Biochemist: The target is the probable fimbrial chaperone SfmC from Escherichia coli: AGGIALGATRIIYPADAKQTAVWIRNSHTNERFLVNSWIENSSGVKEKSFIITPPLFVSEPKSENTLRIIYTGPPLAADRESLFWMNVKTIPSVDKNALNGRNVLQLAILSRMKLFLRPIQLQELPAEAPDTLKFSRSGNYINVHNPSPFYVTLVNLQVGSQKLGNAMAAPRVNSQIPLPSGVQGKLKFQTVNDYGSVTPVREVNLN

The starting design is a 72-residue minibinder: ELTLEVTIRKDGRVVDRQRAELIEETPDTVTFRFENPDDIEIEIEIPVANPAGVPFPVGAFGYRLELVYRRN

Co-folded model of the target and the binder:
């Protein structure tokens, strides 16, 4: 497929790593994009403890560029992942003269991907974290207890015939997922692993 | 009411259709948010002056997006 692509859909940053990298590719034959990248903390505020290089560049047609990500802050929690968001904003460069009078849709696209800063001495395995989740129903919510040190991304959620939006269970805490009134049935869900792959369907009873 | 309908295709097949969430409106732009099938959150910023009702394709992350912006 043509367009702008990133080399990953989430980034795992080991807490002791000097840097990590993700590529960004422009597969268009004639289109240039201005690319602006930054990292935000879990509250949506720009995070000064991360450096991305380059933070701004022009992606030429048929090119690939490497974004390097460097954590420079103090040590974070040693018993669980810390969540950040990598933002990559692309602005198509559309030359009005080259479009010969056609209507031009000048869209900016912001892609936000999860960045997990992962402690190095965890005994638990990320692949086992989905199996540790505990679910229960409380009124108009599903409670999710995540005893693991990892964020667990939940996708393709369904209770009975009711589809629900994606969710993410933060490590070591309870999270809530909205559930419309009157919905009954088992919870079915899948998760997204470190490599961006969707794992097999799991079913649990909600009491 | 301002809406953005998103059709997501991979390898010629529709893999998702959704109405993106309006998250910001200014005099010059409107911004919508949705999640693609690969767990990436996408925001689309559209100049208000763009024509409504016309699908436009955007290639992103191995998908082809067809976006229909409407003023109701």
């Amino acid at each position: 497929a043509g367009g702008i692509a990133l080399g990953a859909t989430r980034i795992i940053y080991p807490a002791d790593a000097k840097q990590t990298a993700v590529w960004i590719r422009n597969s268009h034959t004639n289109e240039r994009f201005l690319v602006n990248s930054w990292i935000e903390n879990s509250s949506g505020v720009k995070e000064k403890s991360f450096i991305i290089t380059p933070p701004l560049f022009v992606s030429e047609p048929k090119s690939e560029n490497t974004l390097r990500i460097i954590y420079t802050g103090p040590p974070l929690a040693a018993d669980r992942e810390s969540l950040f968001w990598m933002n990559v904003k692309t602005i198509p460069s559309v030359d009005k003269n080259a479009l010969n009078g056609r209507n031009v849709l000048q869209l900016a696209i912001l892609s936000r991907m999860k960045l997990f800063l992962r402690p190095i001495q965890l005994q638990e395995l990320p692949a086992e974290a989905p199996d540790t989740l505990k679910f229960s129903r409380s009124g108009n919510y599903i409670n999710v207890h995540n005893p693991s040190p990892f964020y667990v991304t939940l996708v393709n959620l369904q209770v009975g015939s009711q589809k629900l939006g994606n969710a993410m269970a933060a490590p070591r805490v309870n999270s809530q997922i909205p559930l419309p009134s009157g919905v009954q049935g088992k919870l079915k869900f899948q998760t997204v692993n470190d490599y961006g792959s969707v794992t097999p369907v799991r079913e649990v009873n909600l009491n | 009411e301002l809406t953005l309908e998103v059709t997501i295709r991979k390898d010629g097949r529709v893999v998702d259709r959704q109405r993106a969430e309006l998250i910001e409106e200014t005099p010059d732009t409107v911004t919508f948010r949705f999640e693609n099938p690969d767990d990436i959150e996408i925001e689309i910023e559209i100049p208000v002056a763009n024509p409504a009702g016309v699908p436009f394709p955007v290639g992103a992350f191995g998908y082809r997006l067809e976006l229909v912006y409407r003023r109701n």

Where do they meet?

Structural biologist: Binder residues 39 to 46 form a strand alongside target residues 107 to 114, while binder Phe61 sits by target Ile4 and Leu6. All structures and outcomes here are computed predictions, unverified by experiment. Residues are the binder's unless I specify the target, and each step is compared with the reference, the best design so far.

Biochemist: Is it correct that p.Ile44Leu with p.Gly59Leu outperforms the start?

Structural biologist: Incorrect; predicted performance is on par. Leu44 keeps target Ile109 but loses target Leu107, which Val58 picks up. Leu59 reaches target Ala1 and His28, without net benefit.

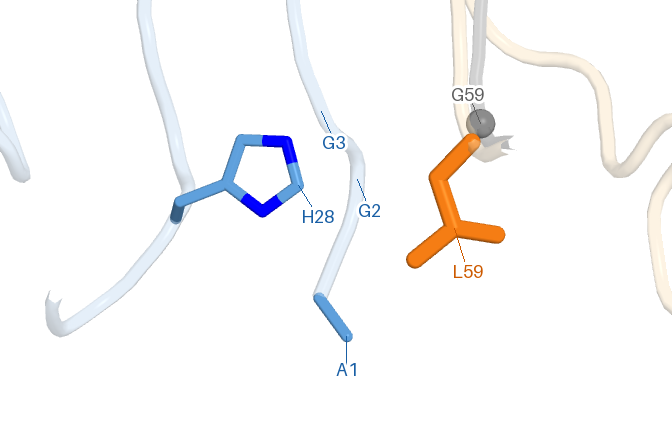
p.Gly59Leu near target Ala1 and His28, with the old side chain gray, the new orange and target residues blue. In every panel, a dashed line is a polar contact in that particular model; the text goes by what most predictions agree on, which may be fewer bonds.

Biochemist: Does p.Ile44Val with p.Phe61Leu enhance affinity?

Structural biologist: No, predicted affinity is comparable. The binder shifts, Val44 loses target Ile109, and Leu61 leaves phenylalanine's site for target Trp23. A new hydrogen bond from Asn50 to target Gln106 may compensate.

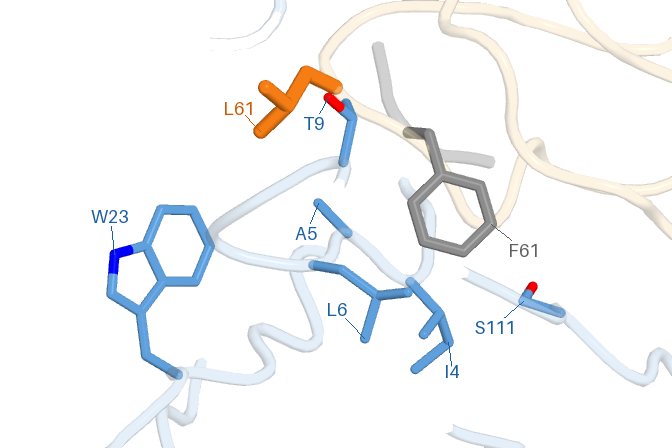
p.Phe61Leu with target Ile4, Leu6 and Trp23.

Biochemist: Do p.Glu43Asp, p.Ile44Val and p.Glu45Ile make a better binder?

Structural biologist: No, probably a worse one, as modelled. The pose moves, Asp43 keeps only its backbone bond to target Leu110, and Val44 loses target Leu107. Ile45 trades a salt bridge with target Lys89 for contact with target Ala108.

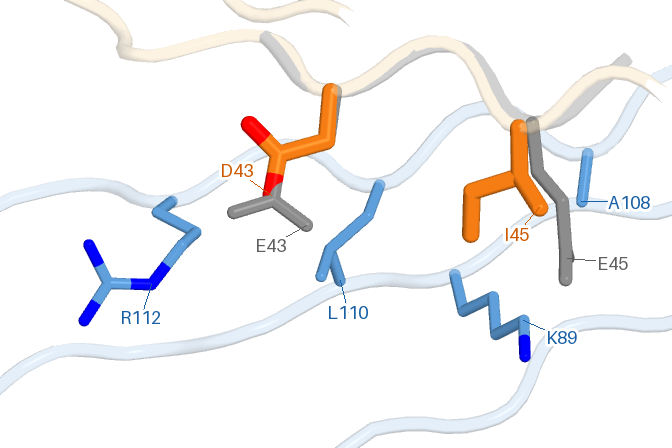
p.Glu43Asp and p.Glu45Ile with target Lys89, Ala108 and Leu110.

Biochemist: Does p.Ile40Val with p.Ile44Val outperform the reference?

Structural biologist: It is predicted to underperform badly, with no reliable placement. Both swaps remove a carbon, perhaps loosening position 40 against target Thr9 and Ser111, and 44 against target Leu107 and Ile109.

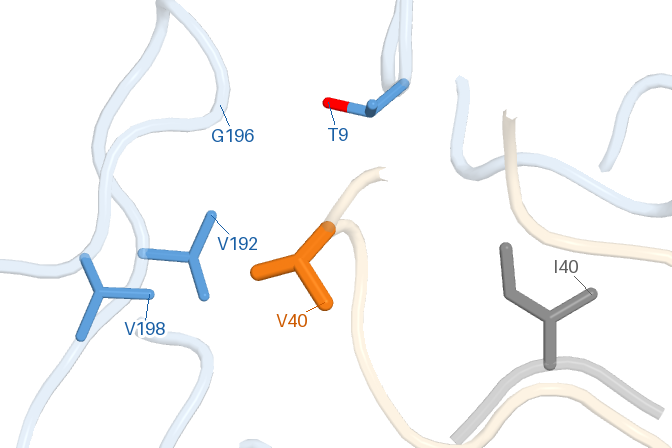
p.Ile40Val with target Thr9 and Val192, the old binder overlaid on the new pose.

Biochemist: Is affinity enhanced by p.Glu41Val with p.Ile44Phe?

Structural biologist: No, computed affinity is greatly diminished, and the pose is uncertain. Valine cannot keep Glu41's salt bridge to target Arg112, and phenylalanine may crowd target Leu107 and Ile109.

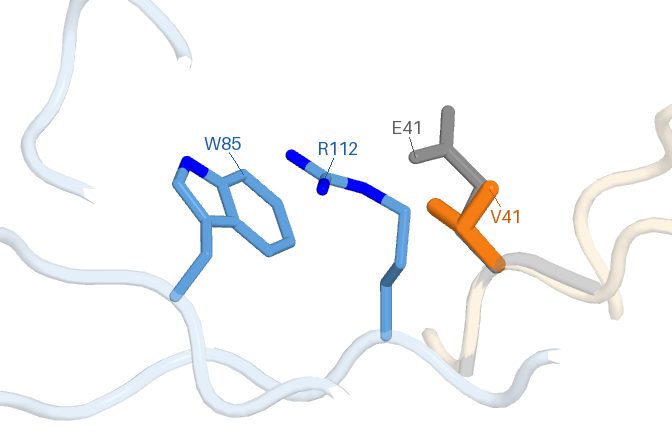
p.Glu41Val with target Trp85 and Arg112.

Biochemist: Do p.Ile40Val and p.Val58Leu improve the binder?

Structural biologist: No, it is predicted to be far worse, without a trustworthy pose. Val58 originally touches target Ile109. Both variants carrying Val40 fare badly, which casts suspicion on that swap without isolating it.

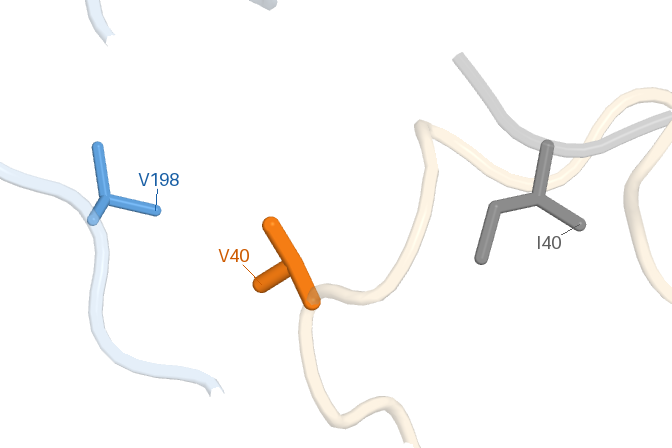
p.Ile40Val with target Val198, the old binder overlaid on the new pose.

Biochemist: Would p.Asp38Glu, p.Glu45Leu and p.Phe61Trp beat the reference?

Structural biologist: They fall far short in the prediction, leaving the placement unresolved. Glu38 lengthens a side chain beside target Thr9, Leu45 cannot bridge to target Lys89, and tryptophan may be too bulky near target Leu6.

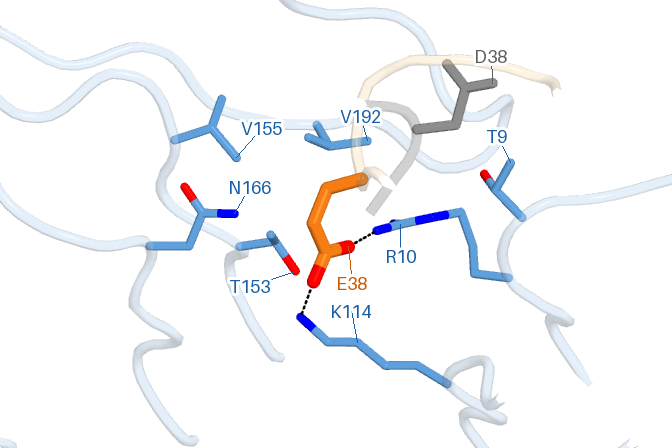
p.Asp38Glu with target Thr9, Arg10 and Lys114.

Biochemist: Do p.Glu43Asp and p.Glu45Ile alone enhance affinity?

Structural biologist: Yes, predicted affinity is enhanced, and this becomes the reference. Asp43 retains both its backbone bond and its packing with target Leu110. Ile45 gives up target Lys89 but rests against target Ala108, and its branched side chain plausibly suits a strand. Only Val44 separates step three from this design, so valine seems unfavorable in this setting.

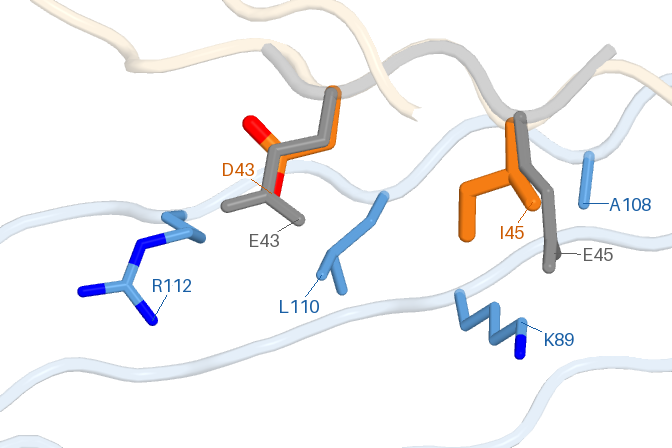
p.Glu43Asp and p.Glu45Ile with target Lys89, Ala108 and Leu110.

Biochemist: Do p.Glu41Tyr and p.Asp43Tyr make it better?

Structural biologist: No, worse, as modelled. Both backbone bonds survive and Tyr43 reaches target Arg112, but Glu41's salt bridge to that arginine disappears. Aromatic packing may be a poor substitute for two acids near a positive charge.

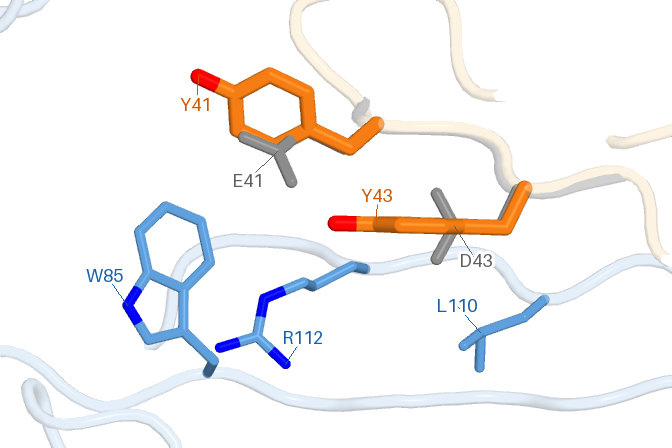
p.Glu41Tyr and p.Asp43Tyr with target Trp85, Leu110 and Arg112.

Biochemist: Is it correct that p.Ile40Thr with p.Phe61His outperforms the reference?

Structural biologist: Incorrect; it is predicted to underperform. Thr40 loses target Ser111, while His61 touches target Thr9 instead of bonding to target Ile4. Ile44 and Val58 also lose target Ile109, suggesting looser hydrophobic packing.

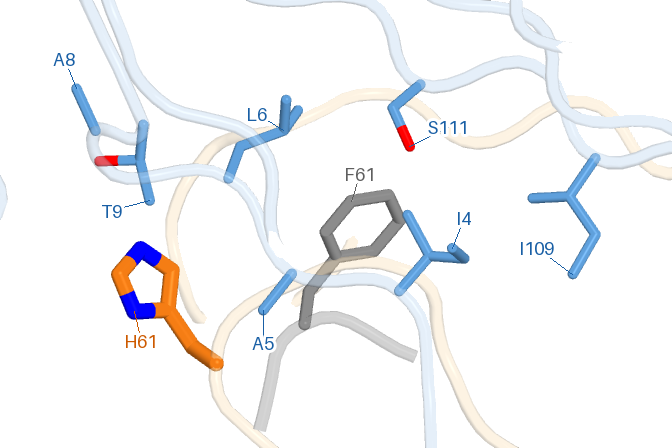
p.Phe61His with target Ile4, Thr9 and Ser111.

Biochemist: Does p.Glu35Thr with p.Arg64Asp show enhanced affinity?

Structural biologist: Yes, computed affinity rises, and both swaps carry forward. Thr35 gives up a hydrogen bond to target Asn166. Asp64 meets target Ala1, where arginine has no stable partner, and Phe61 gains target Ile109. An acid may suit the target chain's positive amino terminus, though either swap could be responsible.

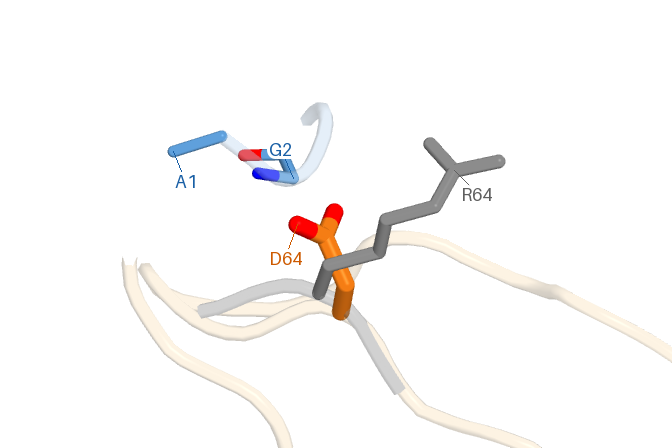
p.Arg64Asp with target Ala1 and Gly2.

Biochemist: Do p.Asp38Ser and p.Phe61Pro make a better binder?

Structural biologist: No, the prediction is about the same. Ser38 still touches target Thr9. Proline, lacking an amide hydrogen, loses the backbone bond to target Ile4 but stays against target Ile4 and Leu6. New contacts elsewhere may offset that loss.

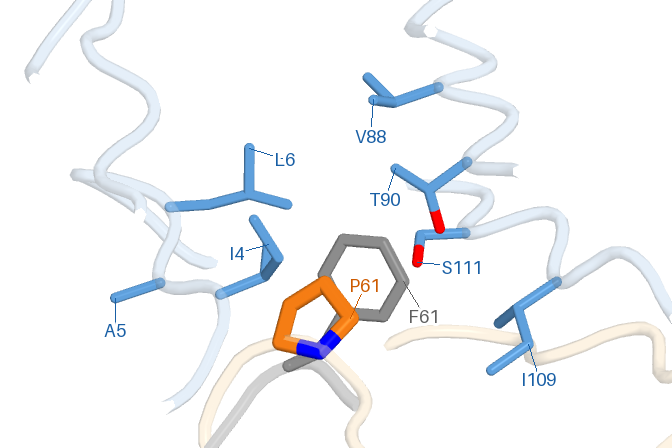
p.Phe61Pro with target Ile4 and Leu6.

Biochemist: Does p.Asn50Leu with p.Asp64Val outperform the reference?

Structural biologist: No, it is expected to underperform. Leu50 settles against target Leu105 and Leu107, where asparagine only grazes the loop. However, Val64 loses target Ala1, and Phe61 loses packing with target Ile4 and Ile109, which may outweigh the gain.

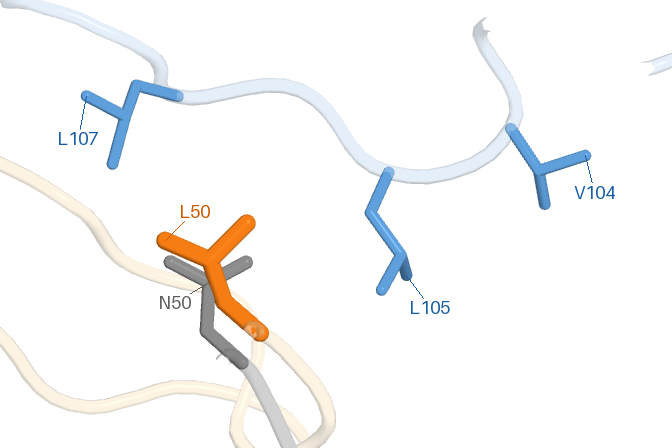
p.Asn50Leu with target Leu105 and Leu107.

Biochemist: Is affinity enhanced with p.Glu41Leu and p.Asn50Val?

Structural biologist: No, modelled affinity is comparable. Leu41 replaces the salt bridge with packing against target Trp85 and Arg112, and Val50 engages target Leu105. Ala60 and Phe61 add backbone bonds to target Gly2, so the bridge's loss can apparently be balanced.

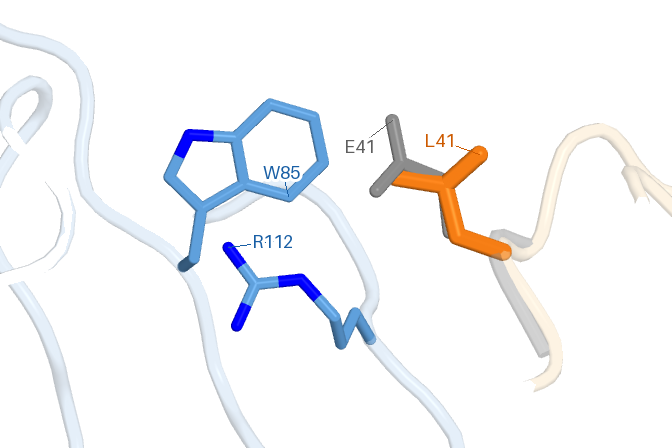
p.Glu41Leu with target Trp85 and Arg112.

Biochemist: Do p.Asp39Leu, p.Glu41Tyr and p.Asp43Met improve binding?

Structural biologist: No, predicted binding is far worse. Leu39 touches target Val192, Tyr41 target Trp85, and Met43 target Leu110 and Arg112, but the salt bridges to target Arg10, Lys114 and Arg112 all vanish. Removing three acids probably leaves this basic patch poorly matched.

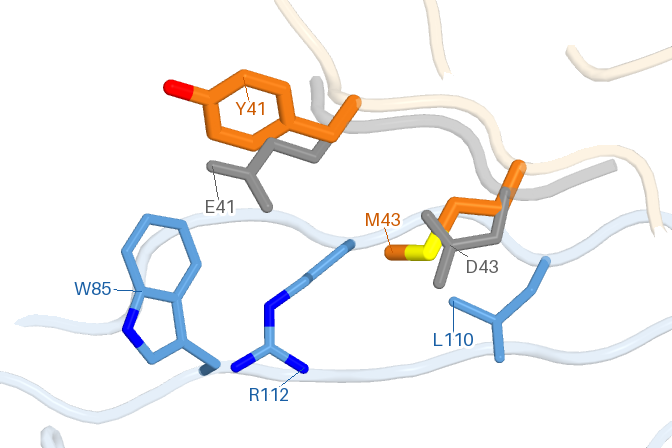
p.Glu41Tyr and p.Asp43Met with target Trp85, Leu110 and Arg112.

Biochemist: Would p.Phe56Ile with p.Gly62Ser beat the reference?

Structural biologist: No, computed performance is on par. Ile56 keeps target Leu107 and adds target Val94 and Val104, while Ser62, like glycine, hardly engages. Val58 and Phe61 lose target Ile109, perhaps cancelling the gain.

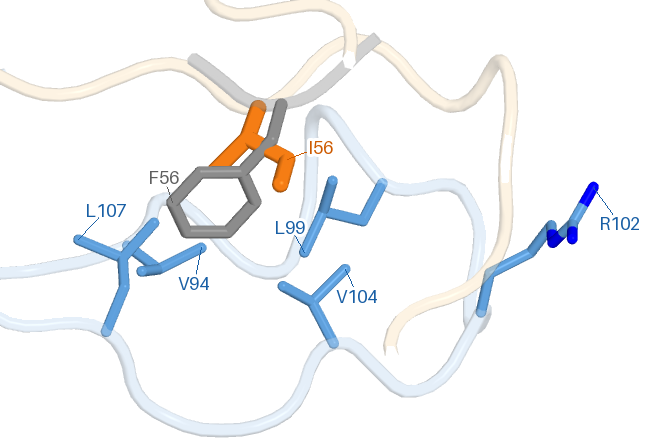
p.Phe56Ile with target Val94, Val104 and Leu107.

Biochemist: Do p.Ile40Gln, p.Asp43Leu and p.Ala60Ser enhance affinity?

Structural biologist: No, predicted affinity is diminished. Gln40 hydrogen-bonds to target Ser111 but loses target Met113, Leu43 keeps only its backbone bond to target Leu110, and Ser60 still touches target Ile109. Lost hydrophobic packing at 40 or lost charge at 43 could explain it.

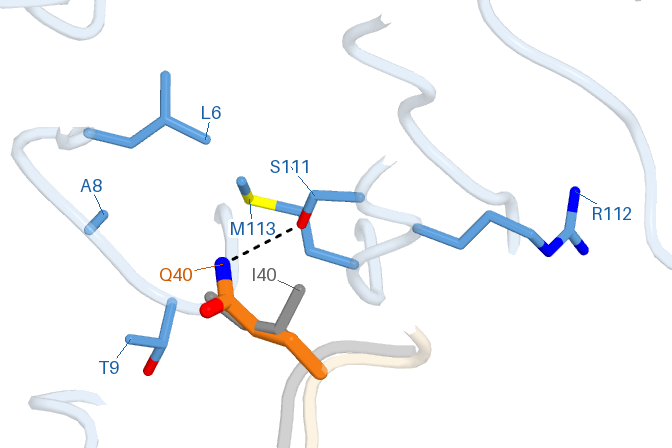
p.Ile40Gln with target Thr9, Ser111 and Met113.

Biochemist: Do p.Ile44Val, p.Ile46Leu and p.Phe61His make a better binder?

Structural biologist: Yes, they are predicted to, giving a new reference. Val44 keeps target Ile109, while Leu46 eases away from target Leu107. His61 packs less widely than phenylalanine, but retains target Leu6 and the backbone bond to target Ile4, and adds a hydrogen bond to target Ser111. That bond may help, although it is absent when His61 accompanies Thr40, and no swap here can take sole credit.

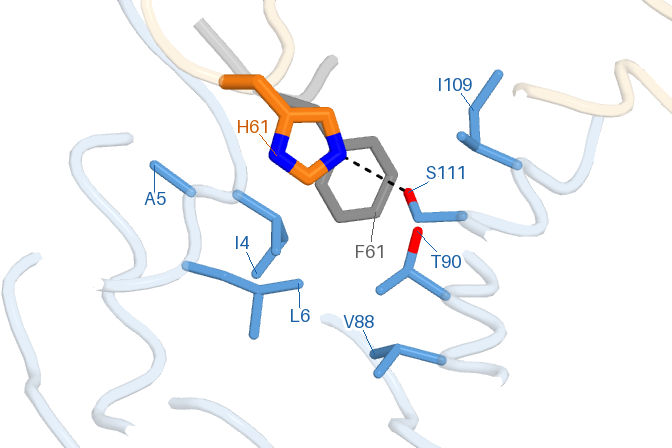
p.Phe61His with target Ile4, Leu6 and Ser111.

Biochemist: Which design ranks highest overall?

Structural biologist: That one, predicted to be far better than the start. It carries p.Glu35Thr, p.Glu43Asp, p.Ile44Val, p.Glu45Ile, p.Ile46Leu, p.Phe61His and p.Arg64Asp: ELTLEVTIRKDGRVVDRQRAELIEETPDTVTFRFTNPDDIEIDVILPVANPAGVPFPVGAHGYDLELVYRRN

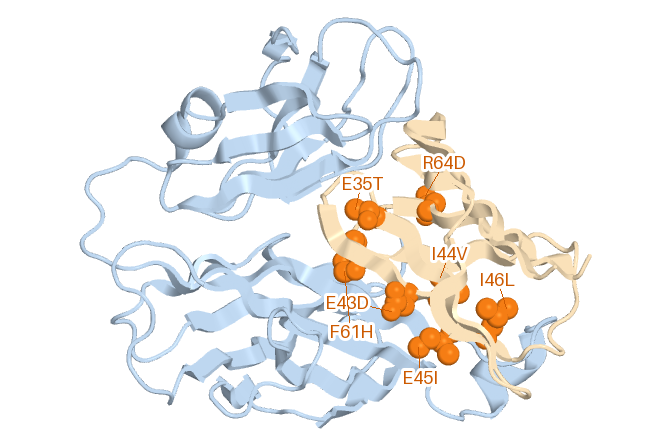
The final complex, target pale blue and binder pale orange, with side chains that differ from the start as orange spheres.

Biochemist: So what does this target want?

Structural biologist: The predictions favor a strand whose positions 41, 43 and 45 pair through the backbone with target Arg112, Leu110 and Ala108. They favor acids at 39, 41 and 43 near the basic patch, isoleucine at 40 and 45, and hydrophobic side chains at 44, 56 and 58 over target Leu107 and Ile109. Near the start of the target chain, they favor Asp64 and, where it can reach target Ser111, His61.

They disfavor removing several acids together, shortening Ile40 or making it polar, and possibly adding bulk with Phe44 or Trp61. These lessons come from combined swaps, and Val44 and His61 each appear in both better and worse designs, so judge a side chain together with its neighbors.